The target is a phage tail protein from Hyphomicrobiales.

Target sequence: MMRDLASNIAVRPVIVPAANADLGSTPLVGTVIDGLGFNSLVYAIVLGTLSDADASYTVAIEESDAAGTGFTAVDDKYLTGTEAVAGFDFTDDGETRKLGYRGSKRYTRLTITPTGADSGNSPIAAIAILGNPAVAPVT

Starting binder sequence: SILEELIDYPDELIEQLGASRELREEFEEIKKEYEEYKKNPSDEKEQRLADKLIDLIIKIIQDWFKRQAREQRRRRRKKKHQ

Modelled complex:
């Protein structure tokens, strides 16, 4: 029986790949991620060619006990990869940014908010990587 | 298992976004490794497969973004000249 037990690993879409032309200041709001059944969560943000040199993008993660309401900012002490929350711009095209969540809320949501993306593309996608490490899940 | 859902996700992405021959061949190798995993499961094999699948998903998205950048430059040039 022990050899039939395996750790859980899942990937969920968060922000669907799209060119996102002329976003202006329109936020890209990720799909709400249900963390039930997993003890680790990492968001991976995949960047294409960000073609508006005047645009900048901020990254936020929110948490809630409910799927549809009550989202509030995650305290930085419950995040890993703090460079991810610093945001990005056209100099970061082609990069993948990772941001870990180690809070206790069931639901999280990633939002990427552009500023000045008035003329160009914002090819930004995101996935969530959920896991339960088999041997020492927390250190 | 969660690997059963994860192993199918690249097919969904390839249907929607397309993929290069090299990425499709990479997926075929991963599927062969998945068949071996099912015969003799282990946590190490599961983690290795999951890591490969996640990397492939990111590569498929990146490849699509490169193709879209070429198309969007074409559209922007047409708008400027018209």
């Amino acid at each position: 029986m022990m050899r039939d037990l395996a750790s859980n690993i899942a990937v969920r879409p968060v922000i669907v790949p799209a060119a996102n032309a002329d976003l202006g200041s329109t936020p890209l709001v990720g799909t709400v991620i249900d963390g039930l059944g997993f003890n680790s969560l990492v968001y991976a943000i995949v960047l294409g060619t960000l073609s508006d040199a005047d645009a900048s993008y901020t990254v936020a993660i929110e948490e809630s006990d409910a799927a549809g309401t009550g989202f509030t900012a995650v305290d930085d002490k419950y995040l890993t990869g703090t460079e991810a929350v610093a945001g990005f711009d056209f100099t970061d095209d082609g990069e993948t940014r990772k941001l870990g969540y180690r809070g206790s809320k069931r639901y999280t949501r990633l939002t990427i908010t552009p500023t000045g993306a008035d003329s160009g593309n914002s090819p930004i996608a995101a996935i969530a990587i959920l896991g339960n490490p088999a041997v020492a899940p927390v250190t | 298992s969660i690997l059963e859902e994860l192993i199918d996700y690249p097919d969904e992405l390839i249907e929607q976004l397309g993929a290069s021959r090299e990425l499709r061949e990479e997926f075929e190798e991963i599927k062969k490794e998945y068949e071996e995993y099912k015969k003799n499961p282990s946590d190490e094999k599961e983690q290795r497969l999951a890591d490969k699948l996640i990397d492939l998903i990111i590569k498929i998205i990146q490849d699509w973004f490169k193709r879209q950048a070429r198309e969007q430059r074409r559209r922007r040039r047409k708008k400027k000249h018209q």

All structures and outcomes here are computed predictions, and none has been tested by experiment.

## Variant 1

The starting binder, the current lead, receives p.Leu17Val, p.Gln47Val and p.Trp64Met. Its Leu17 rests on target Pro17, Gln47 grazes target Ile9, and Trp64 covers target Pro17 and Ala18. Predicted binding is much weaker. Neither valine holds a contact, Met64 keeps only Pro17, and the binder shifts, losing its hydrogen bond to target Ser7 and some packing on Ile9 and Val11. Smaller side chains probably leave Pro17 poorly covered.

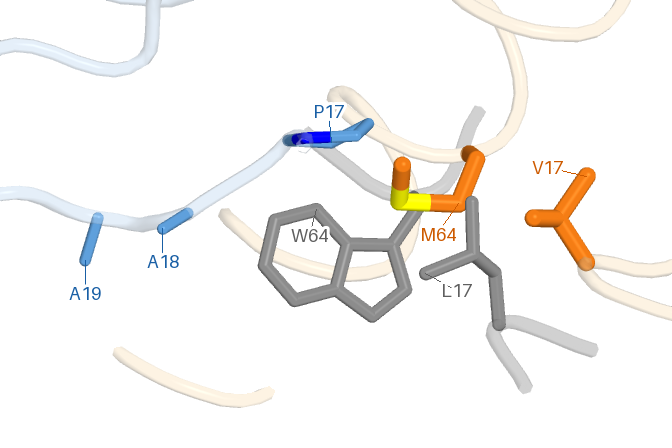
Binder p.Trp64Met and p.Leu17Val near target Pro17, Ala18 and Ala19, with old side chains gray, new ones orange and target residues blue. Here and below, any dashes link polar atoms that lie close in one sampled model; the text follows the consensus of the predictions, so the two can differ.

## Variant 2

The mutations p.Glu46Lys, p.Ile54Met and p.Ile61Trp all fall in the binder's third helix. Glu46 hydrogen-bonds to target Ser7, Ile54 lies against target Val11 and Ile129, and Ile61 against target Pro17 and Val46. The predicted effect is strongly negative, and no reliable binding arrangement emerges. Tryptophan may be too bulky at 61, though the other mutations could contribute.

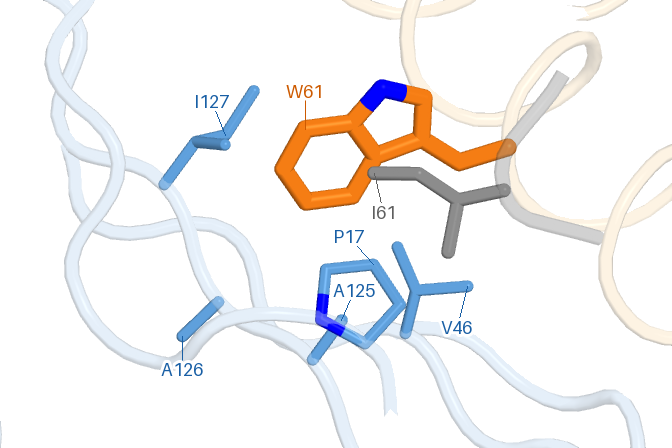
Binder p.Ile61Trp beside target Pro17, Val46, Ala125 and Ile127.

## Variant 3

This variant combines p.Ile57Leu, p.Ile58Pro and p.Ile61Thr. Ile57 brushes target Val11 and Ile127, Ile58 meets target Val46, and Ile61 spans target Pro17 and Val46. The combination is predicted to be highly deleterious, leaving the binder's placement uncertain. Proline probably disrupts the helix, while threonine offers less nonpolar surface.

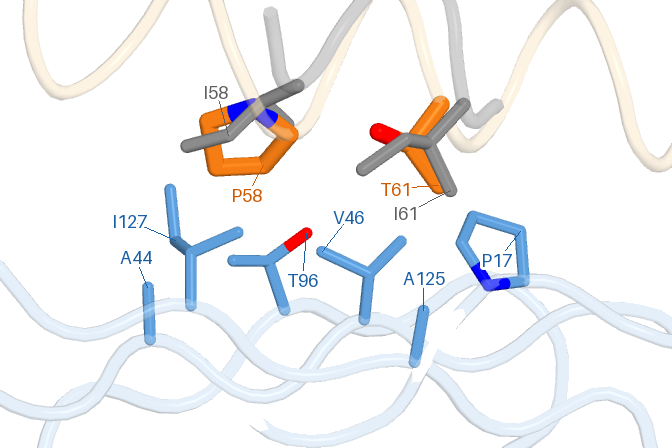
Binder p.Ile61Thr and p.Ile58Pro near target Pro17, Val46, Thr96 and Ile127.

## Variant 4

Here the binder carries p.Tyr9Lys, p.Ala50Leu, p.Ile58Lys and p.Phe65Val. Tyr9 lies on target Val11 and Pro13, Ala50 on target Ile9, and Ile58 on target Val46. Phe65 fills a broad patch formed by target Pro17, Val46, Leu47, Gly48, Pro123, Ile124 and Ala125. The set is computed to be very unfavorable, with no dependable complex. Charges on nonpolar surfaces and a shrunken side chain at 65 are both plausible causes.

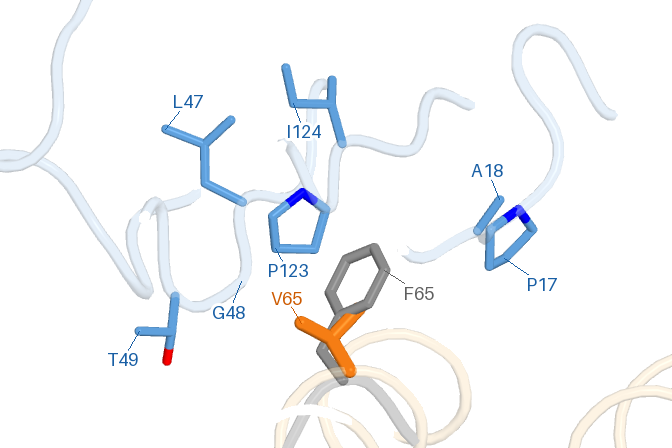
Binder p.Phe65Val, overlaid on the lead's pose, near target Pro17, Gly48 and Pro123.

## Variant 5

The mutations are p.Leu6Phe, p.Ile57Val, p.Ile61Met and p.Phe65Met. Leu6 touches target Val11, Ile57 skims target Val11 and Ile127, and Ile61 and Phe65 share target Pro17 and Val46. Together they are predicted to diminish binding sharply, and the model cannot place the binder with confidence. Every replacement is hydrophobic, so shape appears to matter too.

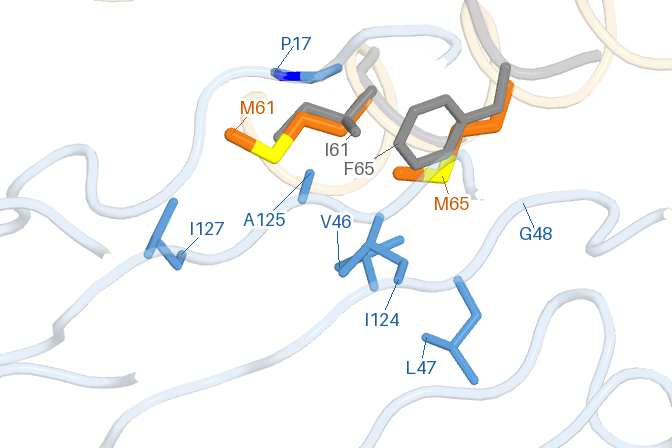
Binder p.Phe65Met and p.Ile61Met by target Pro17, Val46, Gly48 and Ala125.

## Variant 6

This variant joins p.Gln47His, p.Ile57Val and p.Phe65Val. Gln47 only brushes target Ile9, as Ile57 does target Val11 and Ile127, whereas Phe65 occupies its broad patch. Predicted binding is far weaker, with no trustworthy docking position. Since the other residues contribute little contact, loss of the ring is the likeliest cause.

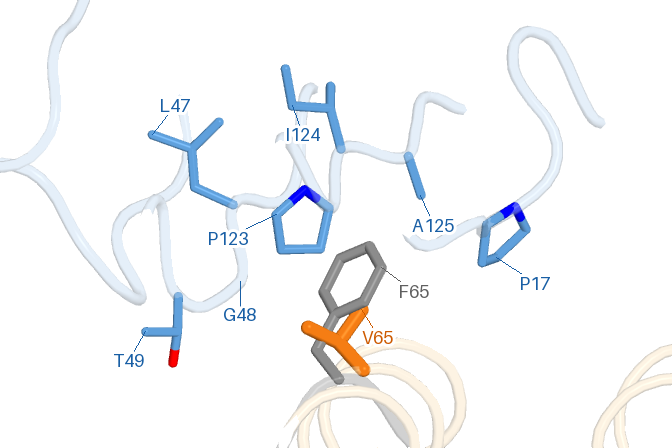
Binder p.Phe65Val among target Pro17, Leu47, Gly48, Pro123 and Ala125.

## Variant 7

The binder takes p.Glu5Met, p.Tyr9Ser and p.Asp43His. Glu5 forms a salt bridge with target Arg12, Tyr9 covers target Val11 and Pro13, and Asp43 grazes target Ser7. The predicted effect is negative. Met5 and Ser9 make no lasting contact, and His43 just reaches target Arg3 and Leu5. The Glu46 hydrogen bond and Ala50 packing also disappear, suggesting that this end of the interface loosens.

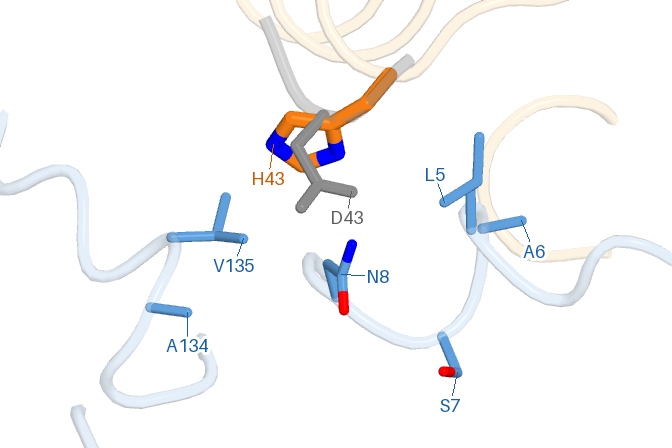
Binder p.Asp43His near target Leu5, Ser7 and Asn8.

## Variant 8

In p.Leu6Ile and p.Glu46Met, the outgoing leucine touches target Val11 and the glutamate hydrogen-bonds to target Ser7. The pair is predicted to boost binding, and this variant becomes the current lead. Both new side chains settle on target Ile9, while binder Ile57 gains target Ile127 and Ile61 gains Ala125. Added nonpolar packing seems to outweigh losing the hydrogen bond, the Glu5 salt bridge and binder Ile2's contacts with target Asn8 and Ile9.

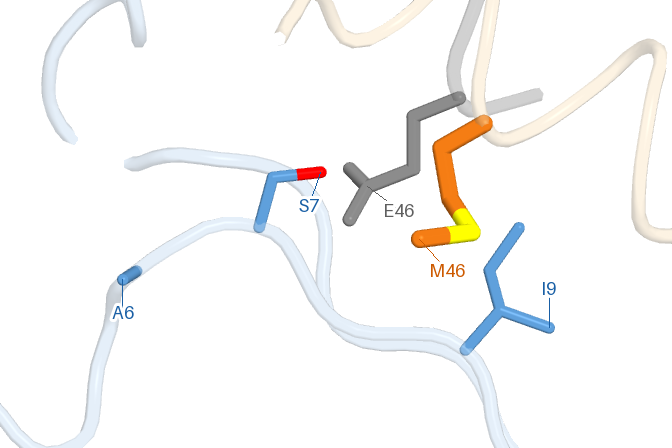
Binder p.Glu46Met beside target Ala6, Ser7 and Ile9.

## Variant 9

The current lead receives p.Ile2Pro, p.Leu49Ile and p.Gln62Lys. Ile2 and Leu49 have no stable contacts, and Gln62 hydrogen-bonds to the backbone of target Gly94. Predicted binding is stronger, so all these mutations carry forward.

Pro2 rests on target Ser7 and Asn8 and makes a backbone hydrogen bond with Ile9. Lys62 keeps the Gly94 bond, adds one to target Thr96 and lies against Val46, while Ile49 stays uninvolved. The binder shifts, returning Ile6 to target Val11 and giving up the new Ile127 and Ala125 packing. Proline's rigidity and lysine's reach may both help.

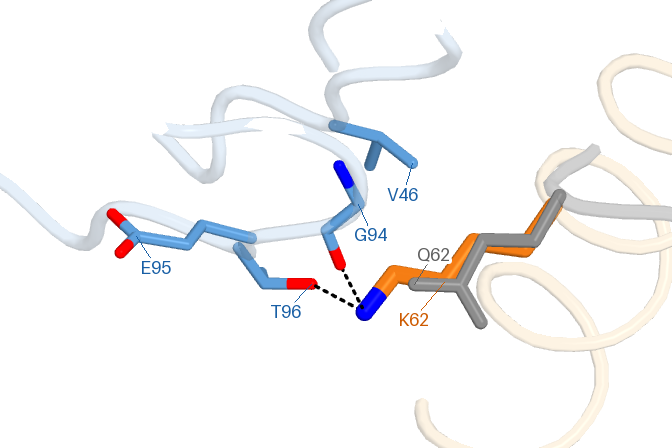
Binder p.Gln62Lys with target Val46, Gly94, Glu95 and Thr96.

## Variant 10

This variant introduces p.Asp43Lys, p.Met46Gln and p.Phe65Ile. Asp43 has no steady partner, Met46 sits on target Ile9, and Phe65 fills its patch. The changes are computed to be strongly unfavorable. Lys43 remains unengaged, Gln46 trades packing for a hydrogen bond to target Ser7, and Ile65 retains only target Gly48. Binder Ile58 also leaves target Val46, so lost nonpolar contact is the probable cause.

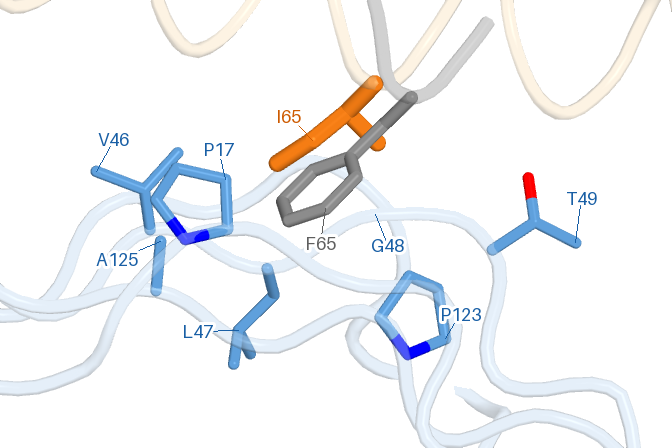
Binder p.Phe65Ile near target Pro17, Val46, Gly48 and Pro123.

## Variant 11

The mutations are p.Met46Phe, p.Ile58Leu, p.Phe65Met and p.Gln72Thr. Met46 contacts target Ile9, Ile58 contacts target Val46 and Thr96, Phe65 covers its patch, and Gln72 hydrogen-bonds to target Asn121. The predicted effect is large and negative. Phe46 moves to Ser7, Leu58 to Ile127, and Thr72 touches Asn121 without bonding. Met65 keeps the patch except Leu47, so the penalty may be spread across positions.

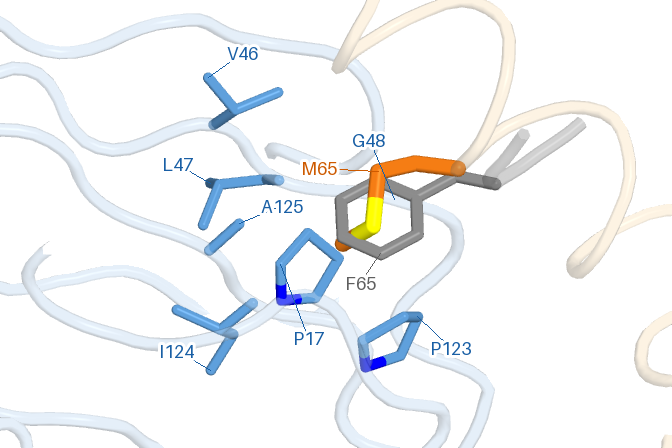
Binder p.Phe65Met against target Pro17, Val46, Leu47, Gly48 and Pro123.

## Variant 12

Here p.Pro2Ala accompanies p.Phe65Asn. Pro2 holds the target's Ser7 to Ile9 stretch, and Phe65 the patch around target Gly48. The pair is predicted to be severely deleterious, and no convincing complex forms. Small, polar asparagine probably cannot replace the ring, and alanine may loosen the binder's N-terminus.

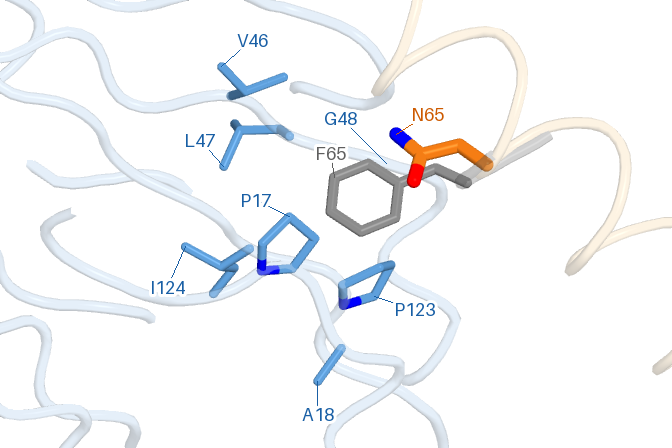
Binder p.Phe65Asn, overlaid on the lead's pose, near target Pro17, Val46, Gly48 and Pro123.

## Variant 13

The binder receives p.Ala50Met and p.Ile61Leu. Ala50 now just brushes target Ile9, and Ile61 lies on target Pro17 and Val46. Predicted binding is weaker. Met50 reaches target Ile9, Ile129 and Gly131, and Leu61 adds Ala125. The binder shifts, gaining further contacts but pulling Ile6 off target Val11. The contacts do not readily explain this result.

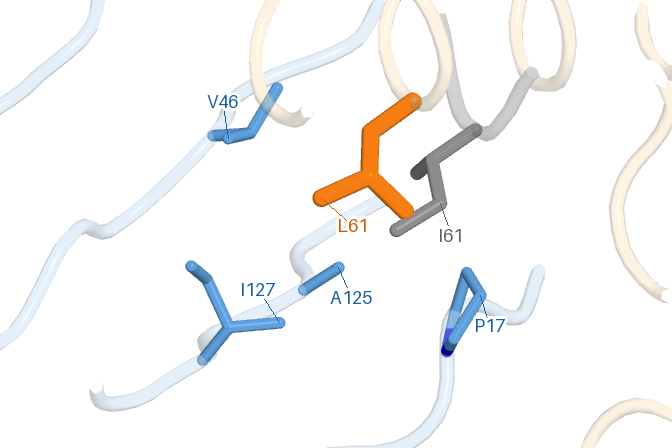
Binder p.Ile61Leu beside target Pro17, Val46, Ala125 and Ile127.

## Variant 14

This variant combines p.Ile6Val, p.Leu17Val, p.Ile57Lys and p.Lys62Leu. Ile6 meets target Val11, Leu17 grazes target Pro17, and Ile57 skims target Val11 and Ile127. Lys62 lies on target Val46 and bonds to Gly94 and Thr96. The set is predicted to diminish binding greatly, leaving no reliable placement. Leucine cannot make those side-chain hydrogen bonds, and Lys57 would bring charge to a nonpolar surface.

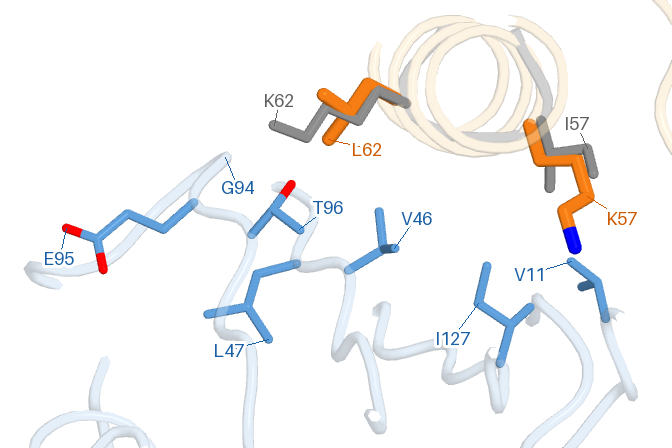
Binder p.Lys62Leu and p.Ile57Lys, overlaid on the lead's pose, near target Val11, Gly94, Thr96 and Ile127.

## Variant 15

The mutations are p.Tyr9Lys, p.Leu17Tyr, p.Phe65Gln and p.Gln72His. Tyr9 covers target Val11 and Pro13, Leu17 brushes target Pro17, Phe65 fills its patch, and Gln72 bonds to target Asn121. The outcome is computed to be highly unfavorable. In a shifted pose, Tyr17 rests on Pro17, but Lys9 and His72 scarcely reach the target. Gln65 touches Gly48 and hydrogen-bonds to the backbone of Val46, Gly48 and Pro123, which apparently cannot offset the combined losses.

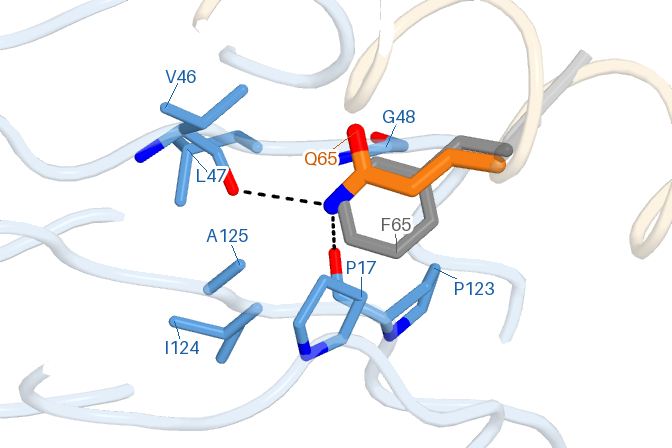
Binder p.Phe65Gln with target Val46, Gly48 and Pro123.

## Variant 16

This variant carries p.Lys45Glu, p.Trp64Tyr, p.Arg70Glu and p.Arg76Lys. Of the old residues, only Trp64 steadily touches the target, at Pro17 and Ala18. The set is predicted to be beneficial and becomes the current lead. Tyr64 keeps only Pro17, and the others stay out of contact, so these contacts do not explain the gain. Reduced positive charge on the binder might contribute.

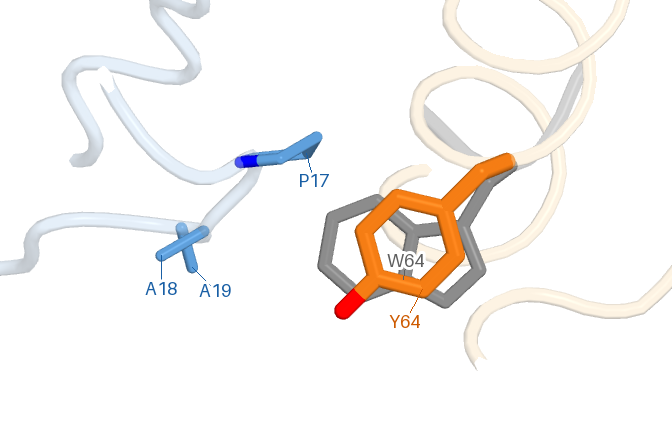
Binder p.Trp64Tyr beside target Pro17, Ala18 and Ala19.

## Variant 17

In p.Tyr9Arg and p.Tyr64Glu, the first tyrosine lies on target Val11 and Pro13 and the second on target Pro17. Predicted binding is much weaker. Glu64 still touches Pro17, but Arg9 sits close to target Arg12, where repulsion is likely. The binder shifts, gaining target Ile127 and Ala18 but losing Pro2's backbone bond. Binder Glu5 also loses target Ala10 and the Arg12 salt bridge, which the lead had regained.

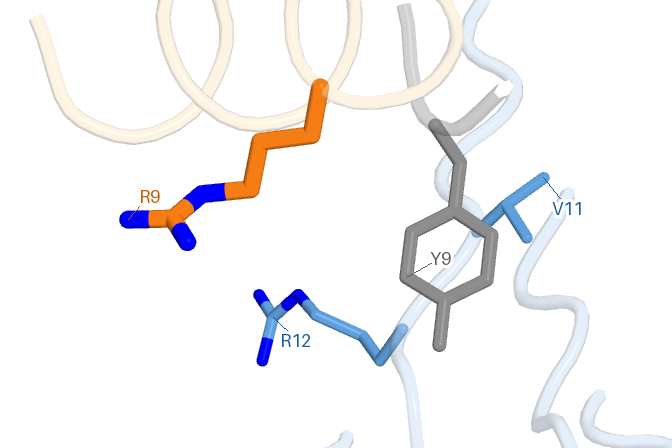
Binder p.Tyr9Arg near target Val11 and Arg12, with the old binder overlaid on the new pose.

## Variant 18

The binder takes p.Pro2Leu, p.Leu17Met and p.Tyr64Trp. Pro2 touches target Asn8 and bonds to the Ile9 backbone, while Leu17 and Tyr64 rest on target Pro17. The predicted effect is negative. Met17 and Trp64 keep Pro17, and Trp64 adds Ala18, but Leu2 only grazes the target. Binder Ile6 gains target Ile9 and Ala10, while Glu5 leaves Ala10 and Ile57 leaves Val11. Losing the backbone bond is a plausible cause.

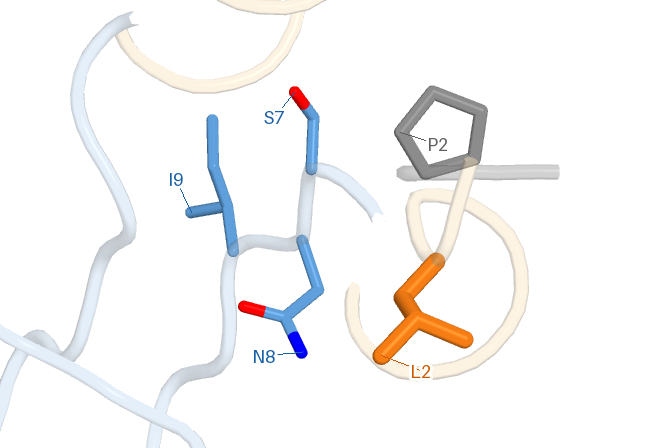
Binder p.Pro2Leu alongside target Ser7, Asn8 and Ile9.

## What the predictions favor

The best design is variant 16, which also carries the mutations of variants 8 and 9. Its predicted binding is far stronger than the starting binder's, with a confidently modelled interface.

Final binder sequence: SPLEEIIDYPDELIEQLGASRELREEFEEIKKEYEEYKKNPSDEEMQRIADKLIDLIIKIIKDYFKRQAEEQRRRKRKKKHQ

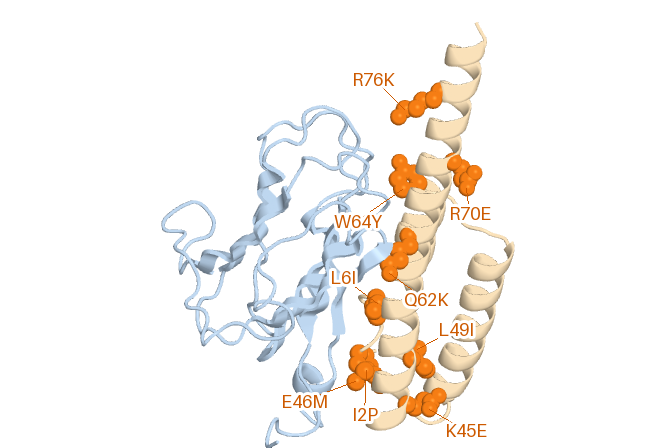
The final complex, with the target pale blue, the binder pale orange and side chains that differ from the start as orange spheres.

The predictions favor a hydrophobic helix face centered on binder Phe65, whose ring spans target Pro17, Val46 to Gly48 and Pro123 to Ala125. Every variant replacing it fares far worse, though always alongside other mutations. Isoleucines at binder positions 54, 57, 58 and 61 extend this face across target Ile129, Val11, Val46 and Pro17. Binder Leu17 and Tyr64 also cover Pro17, and Lys62 supplies hydrogen bonds to target Gly94 and Thr96.

Along the target's Ser7 to Pro13 stretch, the favored binder residues are Pro2 for the backbone bond, acidic Glu5 opposite Arg12, Ile6 and aromatic Tyr9 over Val11, and nonpolar Met46 and small Ala50 against Ile9. The predictions argue against positive charge near target Arg12, charge or proline within the hydrophobic helix face, and small or polar residues at binder position 65. Because mutations always come in groups, each individual preference remains an inference.